# Substitutions in a minibinder against a bacterial metal-dependent hydrolase

Target, a metal-dependent hydrolase or possibly one domain of it: MKMEHHIAVSVPVSLSIWALTGSVWYFLMSLALGFLVDADHVLDYVREEKKFDMKDMFVKSYKGDFKKLYLIFHCFEFVPLVWLAGFFTGSFEFSAVFTIAYLSHMVPDQISNNTKPWGYFFFYRMANKFKMRKIFYVPRGGIHKV

Starting binder, 70 residues: PAEHLSGPEREAYLRREGRAAIVAASLRYLRHFFRYEMGPMPRQKLAVIKADPDASEDDYYFNLGILQAL

A model of the two together, with the target as the first chain:
């Protein structure tokens, strides 16, 4: 899903979190979770290409020209982990805000991107050696633009 | 409903109503966004699944169910 669409979702979600909690800090955290999760694409690009070129990065990300994708911020496992941490620290409000904001990024990505059902689970990617073709559906002629 | 409340109680009531209105407006906007602004993306995904030689029939029907839920 494009960054513009993530921002369009993140703003109303973050306003709702602010309205429900009264916290500017939860608002800011929710806003950051709503669109900065895609920063892991930058990390994957720099790792594979050994350079930083914003235009080439966007082109390769849309085409899916990576052999391996680690996507370290796209991990549904963070949800149960944050609730486990909330249980041990007594901070269920933080866990709830994190979950709502994080899923406001992850669920639209799962629906709109060509991801396989388990593709945004870190252990699934690790078991498949982070191969791009195990994470995403790829048509015979290659990935078309999303 | 608020005209008989004291100053502090009236302010608390109005703040609560304002917060609820913000949430309701945000949810209405998000429903519109997912229905009309994202609409083509899940359908395009089904086409990609059909074109993937490694995709199963189960992959297709799973994602069709998601599209129909939207």
């Amino acid at each position: 899903m494009k960054m513009e669409h993530h921002i369009a979702v993140s703003v109303p979600v973050s306003l709702s979190i602010w309205a429900l909690t009264g916290s500017v800090w939860y608002f800011l955290m929710s806003l950051a979770l709503g669109f900065l999760v895609d920063a892991d694409h930058v990390l994957d690009y720099v790792r594979e290409e050994k350079k930083f070129d914003m235009k080439d990065m966007f082109v390769k990300s849309y085409k899916g020209d990576f052999k391996k994708l680690y996507l370290i911020f796209h991990c549904f496992e963070f949800v149960p982990l944050v609730w486990l941490a909330g249980f041990f620290t007594g901070s269920f409000e933080f866990s709830a805000v994190f979950t709502i904001a994080y899923l406001s990024h992850m669920v639209p990505d799962q629906i709109s991107n060509n991801t396989k059902p388990w593709g945004y689970f870190f252990f699934y990617r690790m078991a498949n050696k982070f191969k791009m073709r195990k994470i995403f559906y790829v048509p015979r002629g290659g990935i078309h633009k999303v | 409903p608020a005209e008989h409340l004291s100053g502090p109680e009236r302010e608390a009531y109005l703040r609560r109503e304002g917060r609820a209105a913000i949430v309701a407006a945000s949810l209405r906007y998000l429903r519109h966004f997912f229905r009309y602004e994202m609409g083509p993306m899940p359908r395009q995904k089904l086409a990609v699944i059909k074109a993937d030689p490694d995709a199963s029939e189960d992959d297709y029907y799973f994602n069709l169910g998601i599209l129909q839920a939207l």

The site comprised a mostly nonpolar helical face of the target (H5 to L20), a second helical stretch and its following loop (V107 to P117), and a loop around Y137. The binder's long first helix ran across all three, with its second helix near the target's I111, P117 and Y137.

All structures and changes in binding described here were computed, not measured. Each trial was compared with the template, the best design up to that point.

## 1. Q44W/N63I

The predicted effect of Q44W/N63I was negative. In the template, the binder's Q44 had only grazed the target's V146, and its N63 the target's Y137. The variant, with both amides replaced by hydrophobic groups, could not be placed reliably, so contacts offered no explanation.

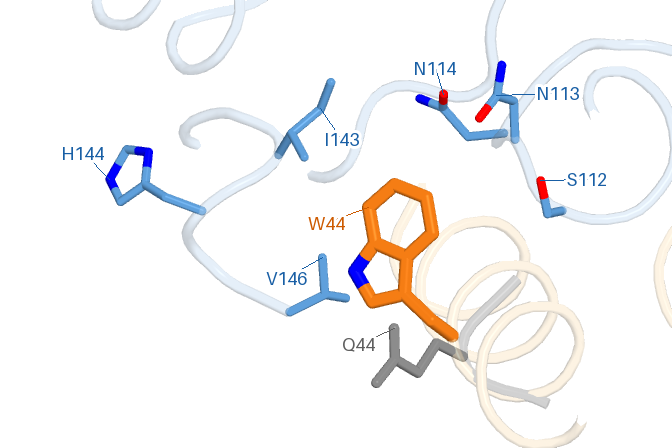
Q44W near the target's N114 and V146, with the old side chain gray, the new one orange and target residues blue. Throughout, dashed lines are the polar contacts of just the one model drawn; a bond that most other predictions lack is treated as absent in the text.

## 2. R19P/D52H/P53V

R19P/D52H/P53V had a strongly negative predicted effect, and its binding geometry was uncertain. The binder's R19 had rested on the target's A19. In the binder's loop, D52 had hydrogen-bonded to the backbone of the target's V138, while P53 made only glancing contact. A proline inside the first helix may have disrupted it, though the loop changes could also have contributed.

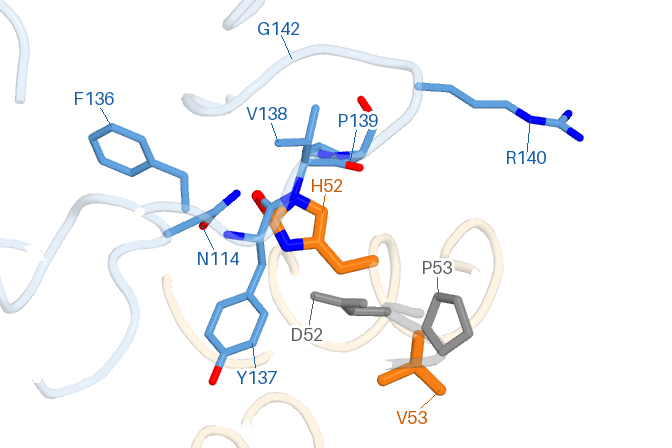
D52H/P53V beside the target's Y137, V138 and R140.

## 3. E3A/P8E

With E3A/P8E, the predicted effect was neutral. Neither position, both near the binder's N-terminus, touched the target consistently before or after. The template was kept.

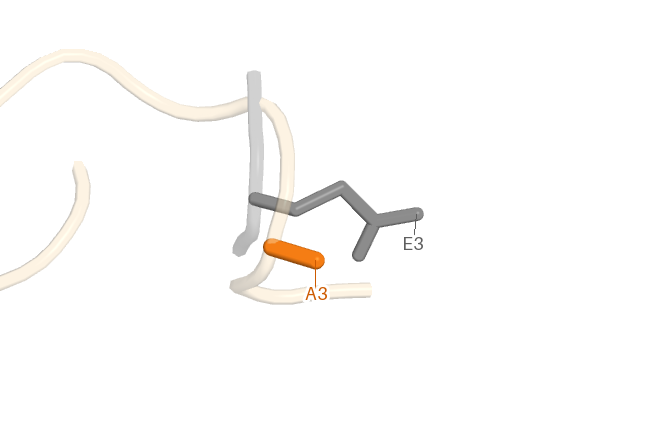
E3A, with no target residue close enough to draw.

## 4. E11R/P53E

E11R/P53E left predicted binding essentially unchanged and was not carried forward. Binder position 11 stayed off the interface, while E53 formed a salt bridge with the target's R140, which proline had only brushed. Exposed ion pairs often yield little because water already solvates both charges well.

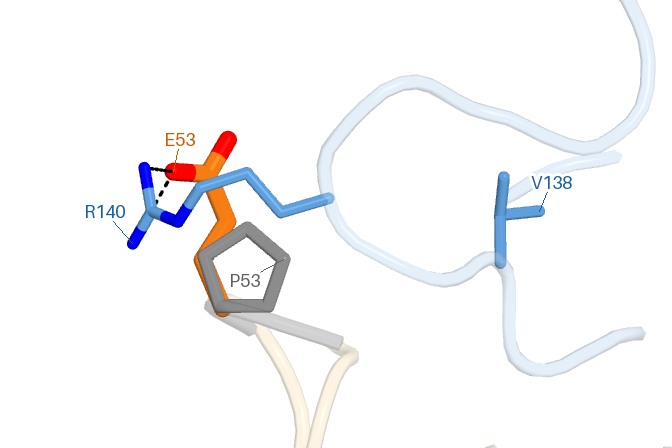
P53E with the target's V138 and R140.

## 5. R19I/Q44I/A51W

For R19I/Q44I/A51W, the predicted effect was large and negative. In the template, the binder's R19 met the target's A19 and Q44 was peripheral, while A51 sat against the target's P139 and shared a backbone hydrogen bond with R140. Tryptophan may have been too bulky for that close approach, but no dependable model of the complex emerged to support this.

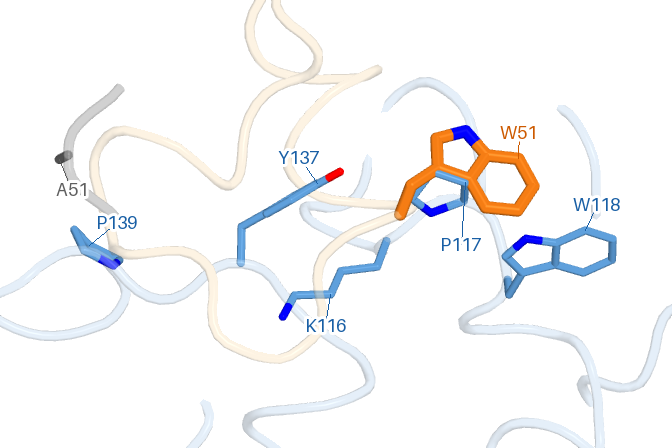
A51W near the target's Y137 and P139, with the variant laid onto the template's pose.

## 6. K45E/A51Y

The predicted effect of K45E/A51Y was negative, with no well-defined placement on the target. The binder's K45 had donated hydrogen bonds to the backbone of the target's Q110, N113 and T115. Carbonyls at the end of a helix suit a positive amine and would be expected to repel glutamate. The larger residue at binder position 51, beside the target's P139, was another possible cause.

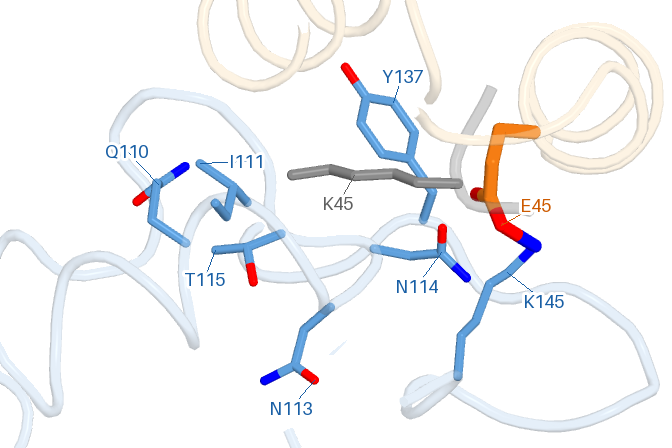
K45E beside the target's Q110, N113 and T115.

## 7. P42G/N63Y

P42G/N63Y produced a large positive predicted effect and became the template. Where N63 had scarcely reached the target, Y63 lay against the target's Q110 and P117 and hydrogen-bonded to Q110 and the T115 backbone. Tyrosine appeared to suit this spot by offering a ring for packing and a hydroxyl for the polar groups beyond.

The binder's G42 gave up most of proline's contact with the target's I111, but its M38 gained contact with I111 and S112. Removing proline may also have relaxed the helix, so the credit could not be divided.

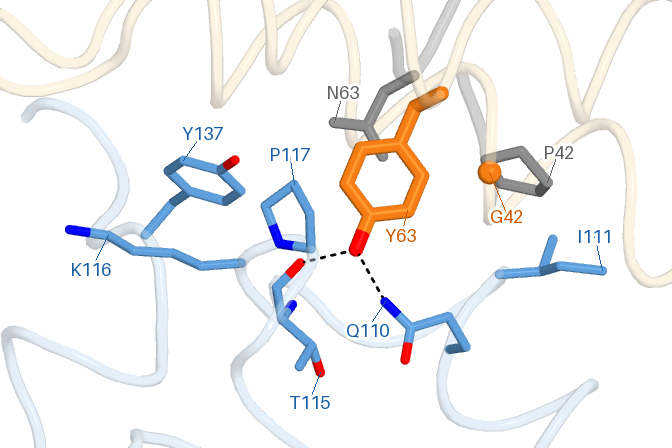
P42G/N63Y around the target's Q110, I111, T115 and P117.

## 8. I22S/I49R

The predicted effect of I22S/I49R was strongly negative. The binder's I22 had covered the target's L15 and A19, and serine lost both contacts. R49 kept isoleucine's contact with the target's Y137 and added hydrogen bonds to the backbone of Q110, I111 and N113. These may have been poor compensation for lost hydrophobic burial, especially as the binder's K45 already served that backbone.

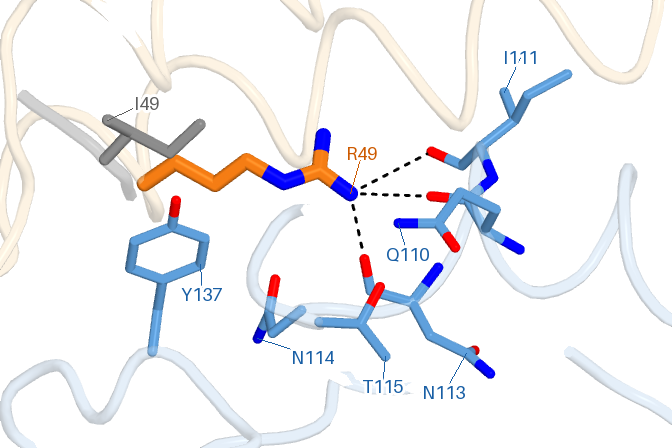
I49R with the target's Q110, I111, N113 and Y137.

## 9. K45V/Y63F

K45V/Y63F gave a negative predicted effect. The binder's V45 touched the target's S112 and N113 without lysine's hydrogen bonds. F63, lacking the hydroxyl, lost the bonds to the target's Q110 and T115 and leaned on I111 instead. Nonpolar contact seemed an inadequate replacement for these polar links, though the two losses were not separated.

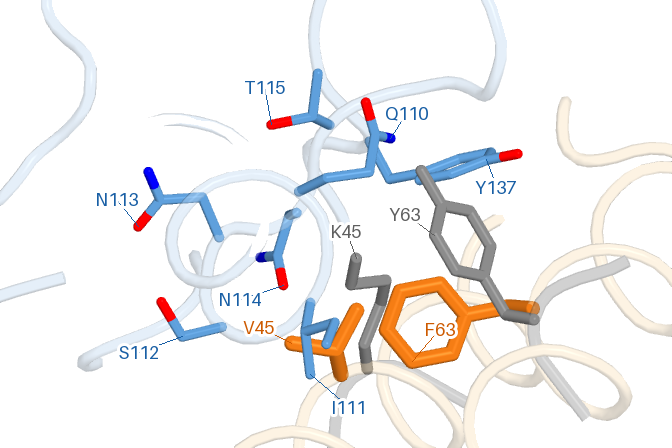
K45V/Y63F along the target's Q110 to T115.

## 10. S6P/S26G/G42Q

For S6P/S26G/G42Q, the predicted effect was negative. Binder position 6 stayed clear of the target, and Q42 restored packing on the target's I111. The binder's S26 had hydrogen-bonded to the target's S16 and the P12 backbone, whereas glycine hardly reached either. That loss, with glycine's weak helix preference, was a plausible cause.

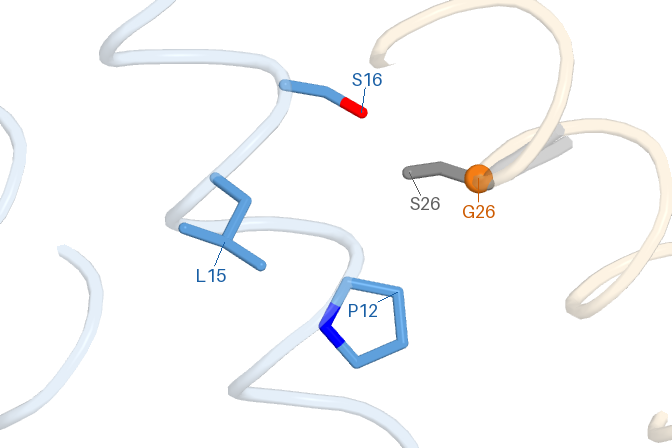
S26G opposite the target's P12, L15 and S16.

## 11. D59M/Y63L

D59M/Y63L also had a negative predicted effect. The binder's D59 had hydrogen-bonded to the target's Y137, while methionine kept contact with P117 and traded Y137 for W118. L63 settled on the target's I111 without any of tyrosine's hydrogen bonds. The second helix thus lost polar links that probably helped to position it.

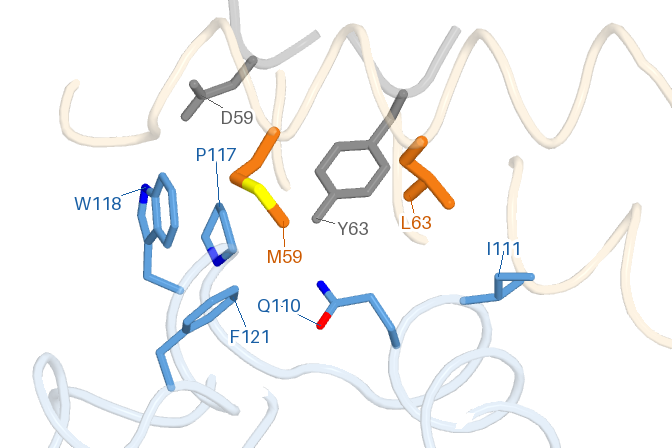
D59M/Y63L near the target's I111, P117 and W118, with the template laid onto the new pose.

## 12. G18S/M41Q

The predicted effect of G18S/M41Q was positive, and the variant became the template. Like methionine, the binder's Q41 lay against the target's S112, but it replaced simple packing on H5 with a hydrogen bond. An amide of similar length seemed well matched to these polar neighbours. S18 made no lasting target contact, though replacing glycine may have steadied the binder's helix.

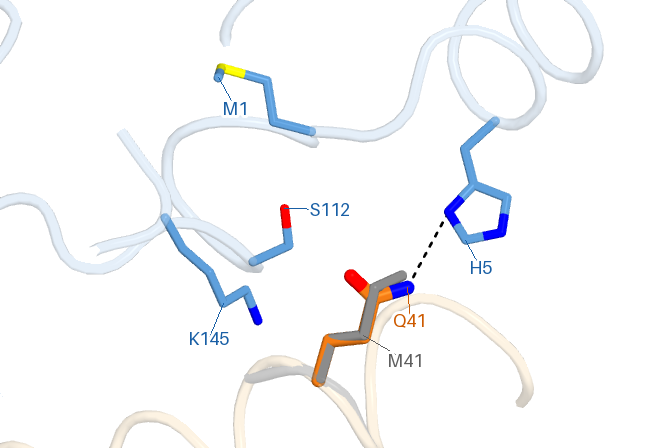
M41Q with the target's H5 and S112.

## 13. P1Q/L27I/P40Y

P1Q/L27I/P40Y had a positive predicted effect and was adopted as the template. None of these binder positions held a target contact before or after, so direct interactions did not explain the gain. The binder's K45 exchanged a hydrogen bond to the target's I111 backbone for one to T115 and regained contact with N114. Removing the helical proline at position 40 may have allowed this adjustment.

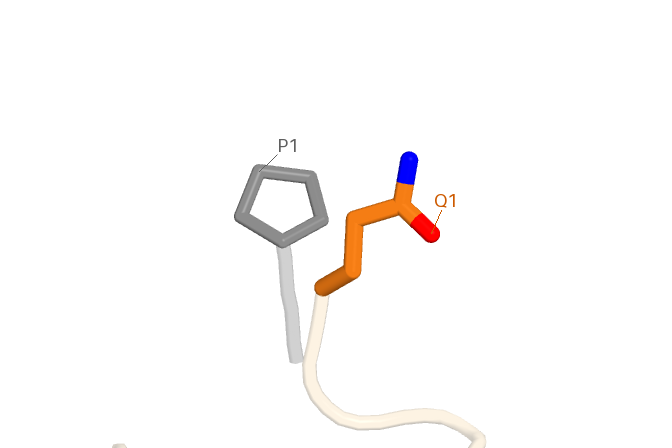
P1Q, with no target residue within drawing range.

## 14. F34W/K45L

With F34W/K45L, the predicted effect was negative. The larger ring at binder position 34 moved from the target's P108 to V107 and I111. L45 touched the target's I111, N114 and Y137 but, like valine earlier, could not hydrogen-bond through its side chain. The binder's Q41 also lost its bond to the target's H5, suggesting that the disturbance spread along the helix.

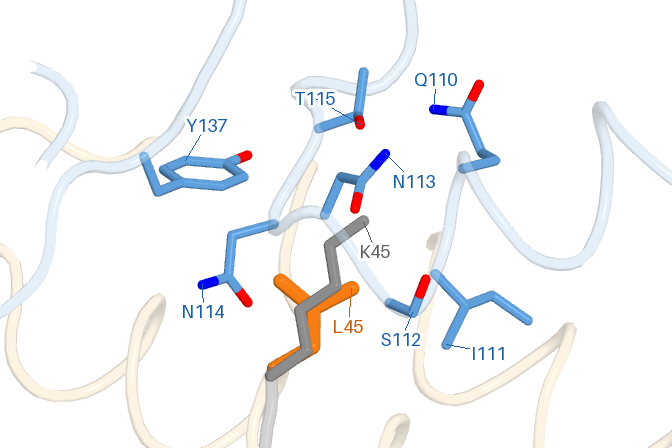
K45L among the target's I111, N113, N114 and Y137.

## 15. Y29F/Q41M/E57D

Y29F/Q41M/E57D came out negative in predicted effect. The binder's F29 kept tyrosine's contact with the target's P12 and added A8, while position 57 stayed off the interface. Restoring methionine at 41 removed the hydrogen bond to the target's H5. This agreed with trial 12 in favoring glutamine, although neither trial changed that position alone.

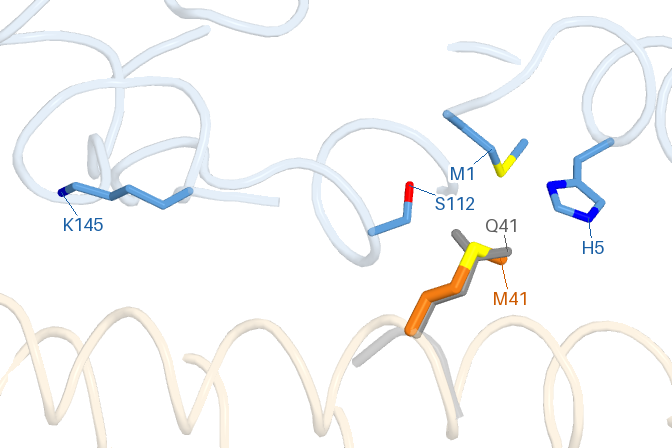
Q41M with the target's H5 and S112.

## 16. F62A/Y63D

The predicted effect of F62A/Y63D was negative. Both rings on the binder's second helix had rested on the target's P117, and Y63 had hydrogen-bonded to Q110 and the backbone of T115 and K116. Neither replacement maintained any target contact, presumably because both were too short to span the gap.

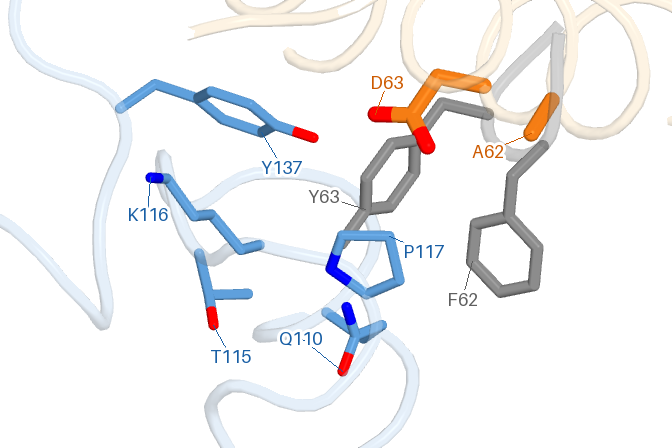
F62A/Y63D facing the target's Q110, T115, K116 and P117.

## 17. L30I/F34Q

L30I/F34Q had a large negative predicted effect. The binder's L30 had spanned the target's V9, P12 and V13, but isoleucine, which branches closer to the backbone, reached only P12. Q34 lost phenylalanine's contact with the target's P108. Shape appeared to matter along with hydrophobicity on this nonpolar patch.

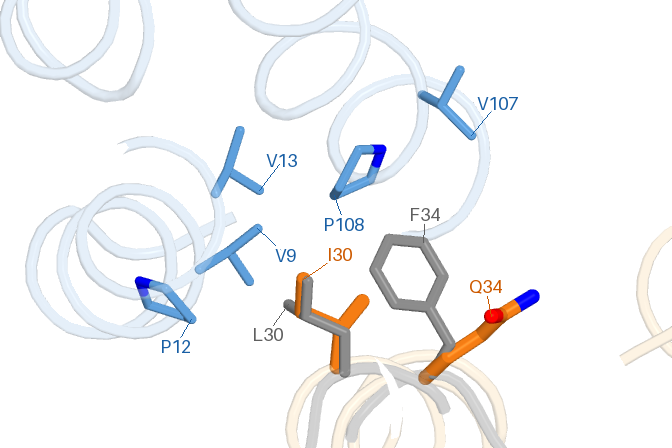
L30I/F34Q over the target's V9, P12, V13 and P108.

## 18. F34I/Q41P

For F34I/Q41P, the predicted effect was strongly negative. Though hydrophobic, the binder's I34 failed to hold contact with the target's P108. P41 still touched the target's S112 but lost the hydrogen bond to H5, and it may have distorted the helix as well.

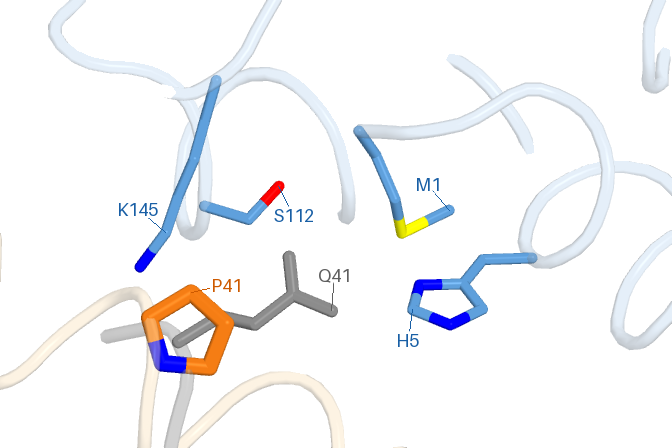
Q41P near the target's H5 and S112.

## The final design

The best design came from trial 13 and carried P1Q/G18S/L27I/P40Y/M41Q/P42G/N63Y. Its modelled interface was confident, and its predicted binding was far better than that of the starting binder.

Final sequence: QAEHLSGPEREAYLRRESRAAIVAASIRYLRHFFRYEMGYQGRQKLAVIKADPDASEDDYYFYLGILQAL

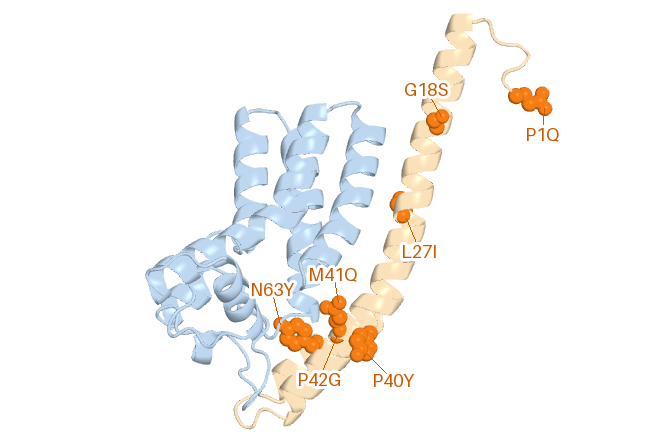
The final complex, with the target pale blue, the binder pale orange and side chains that differ from the start as orange spheres.

## What the predictions favor

Every trial combined substitutions, so preferences at single positions remain inferences. Along the target's V9 to L20 face and at P108, the predictions favored well-fitted nonpolar side chains on the binder: I22, L30 and F34, supported by V23, Y29, F33 and M38. Among these, the small polar S26 supplied hydrogen bonds to the target's S16 and P12 backbone.

Elsewhere they favored polar groups with enough reach: the binder's Q41 for the target's H5, K45 for the backbone from Q110 to T115, and D59 for Y137. On the target's P117 they favored the binder's aromatic F62 and Y63, with the tyrosine hydroxyl available to bond to Q110 and the nearby backbone.

The predictions argued against nonpolar replacements at binder positions 45, 59 and 63, shrinking 22, 26 or 62, bulky rings at 51, and new prolines within the first helix. Variants that added a peripheral salt bridge, or gained hydrogen bonds while giving up hydrophobic packing at 22, brought no predicted benefit.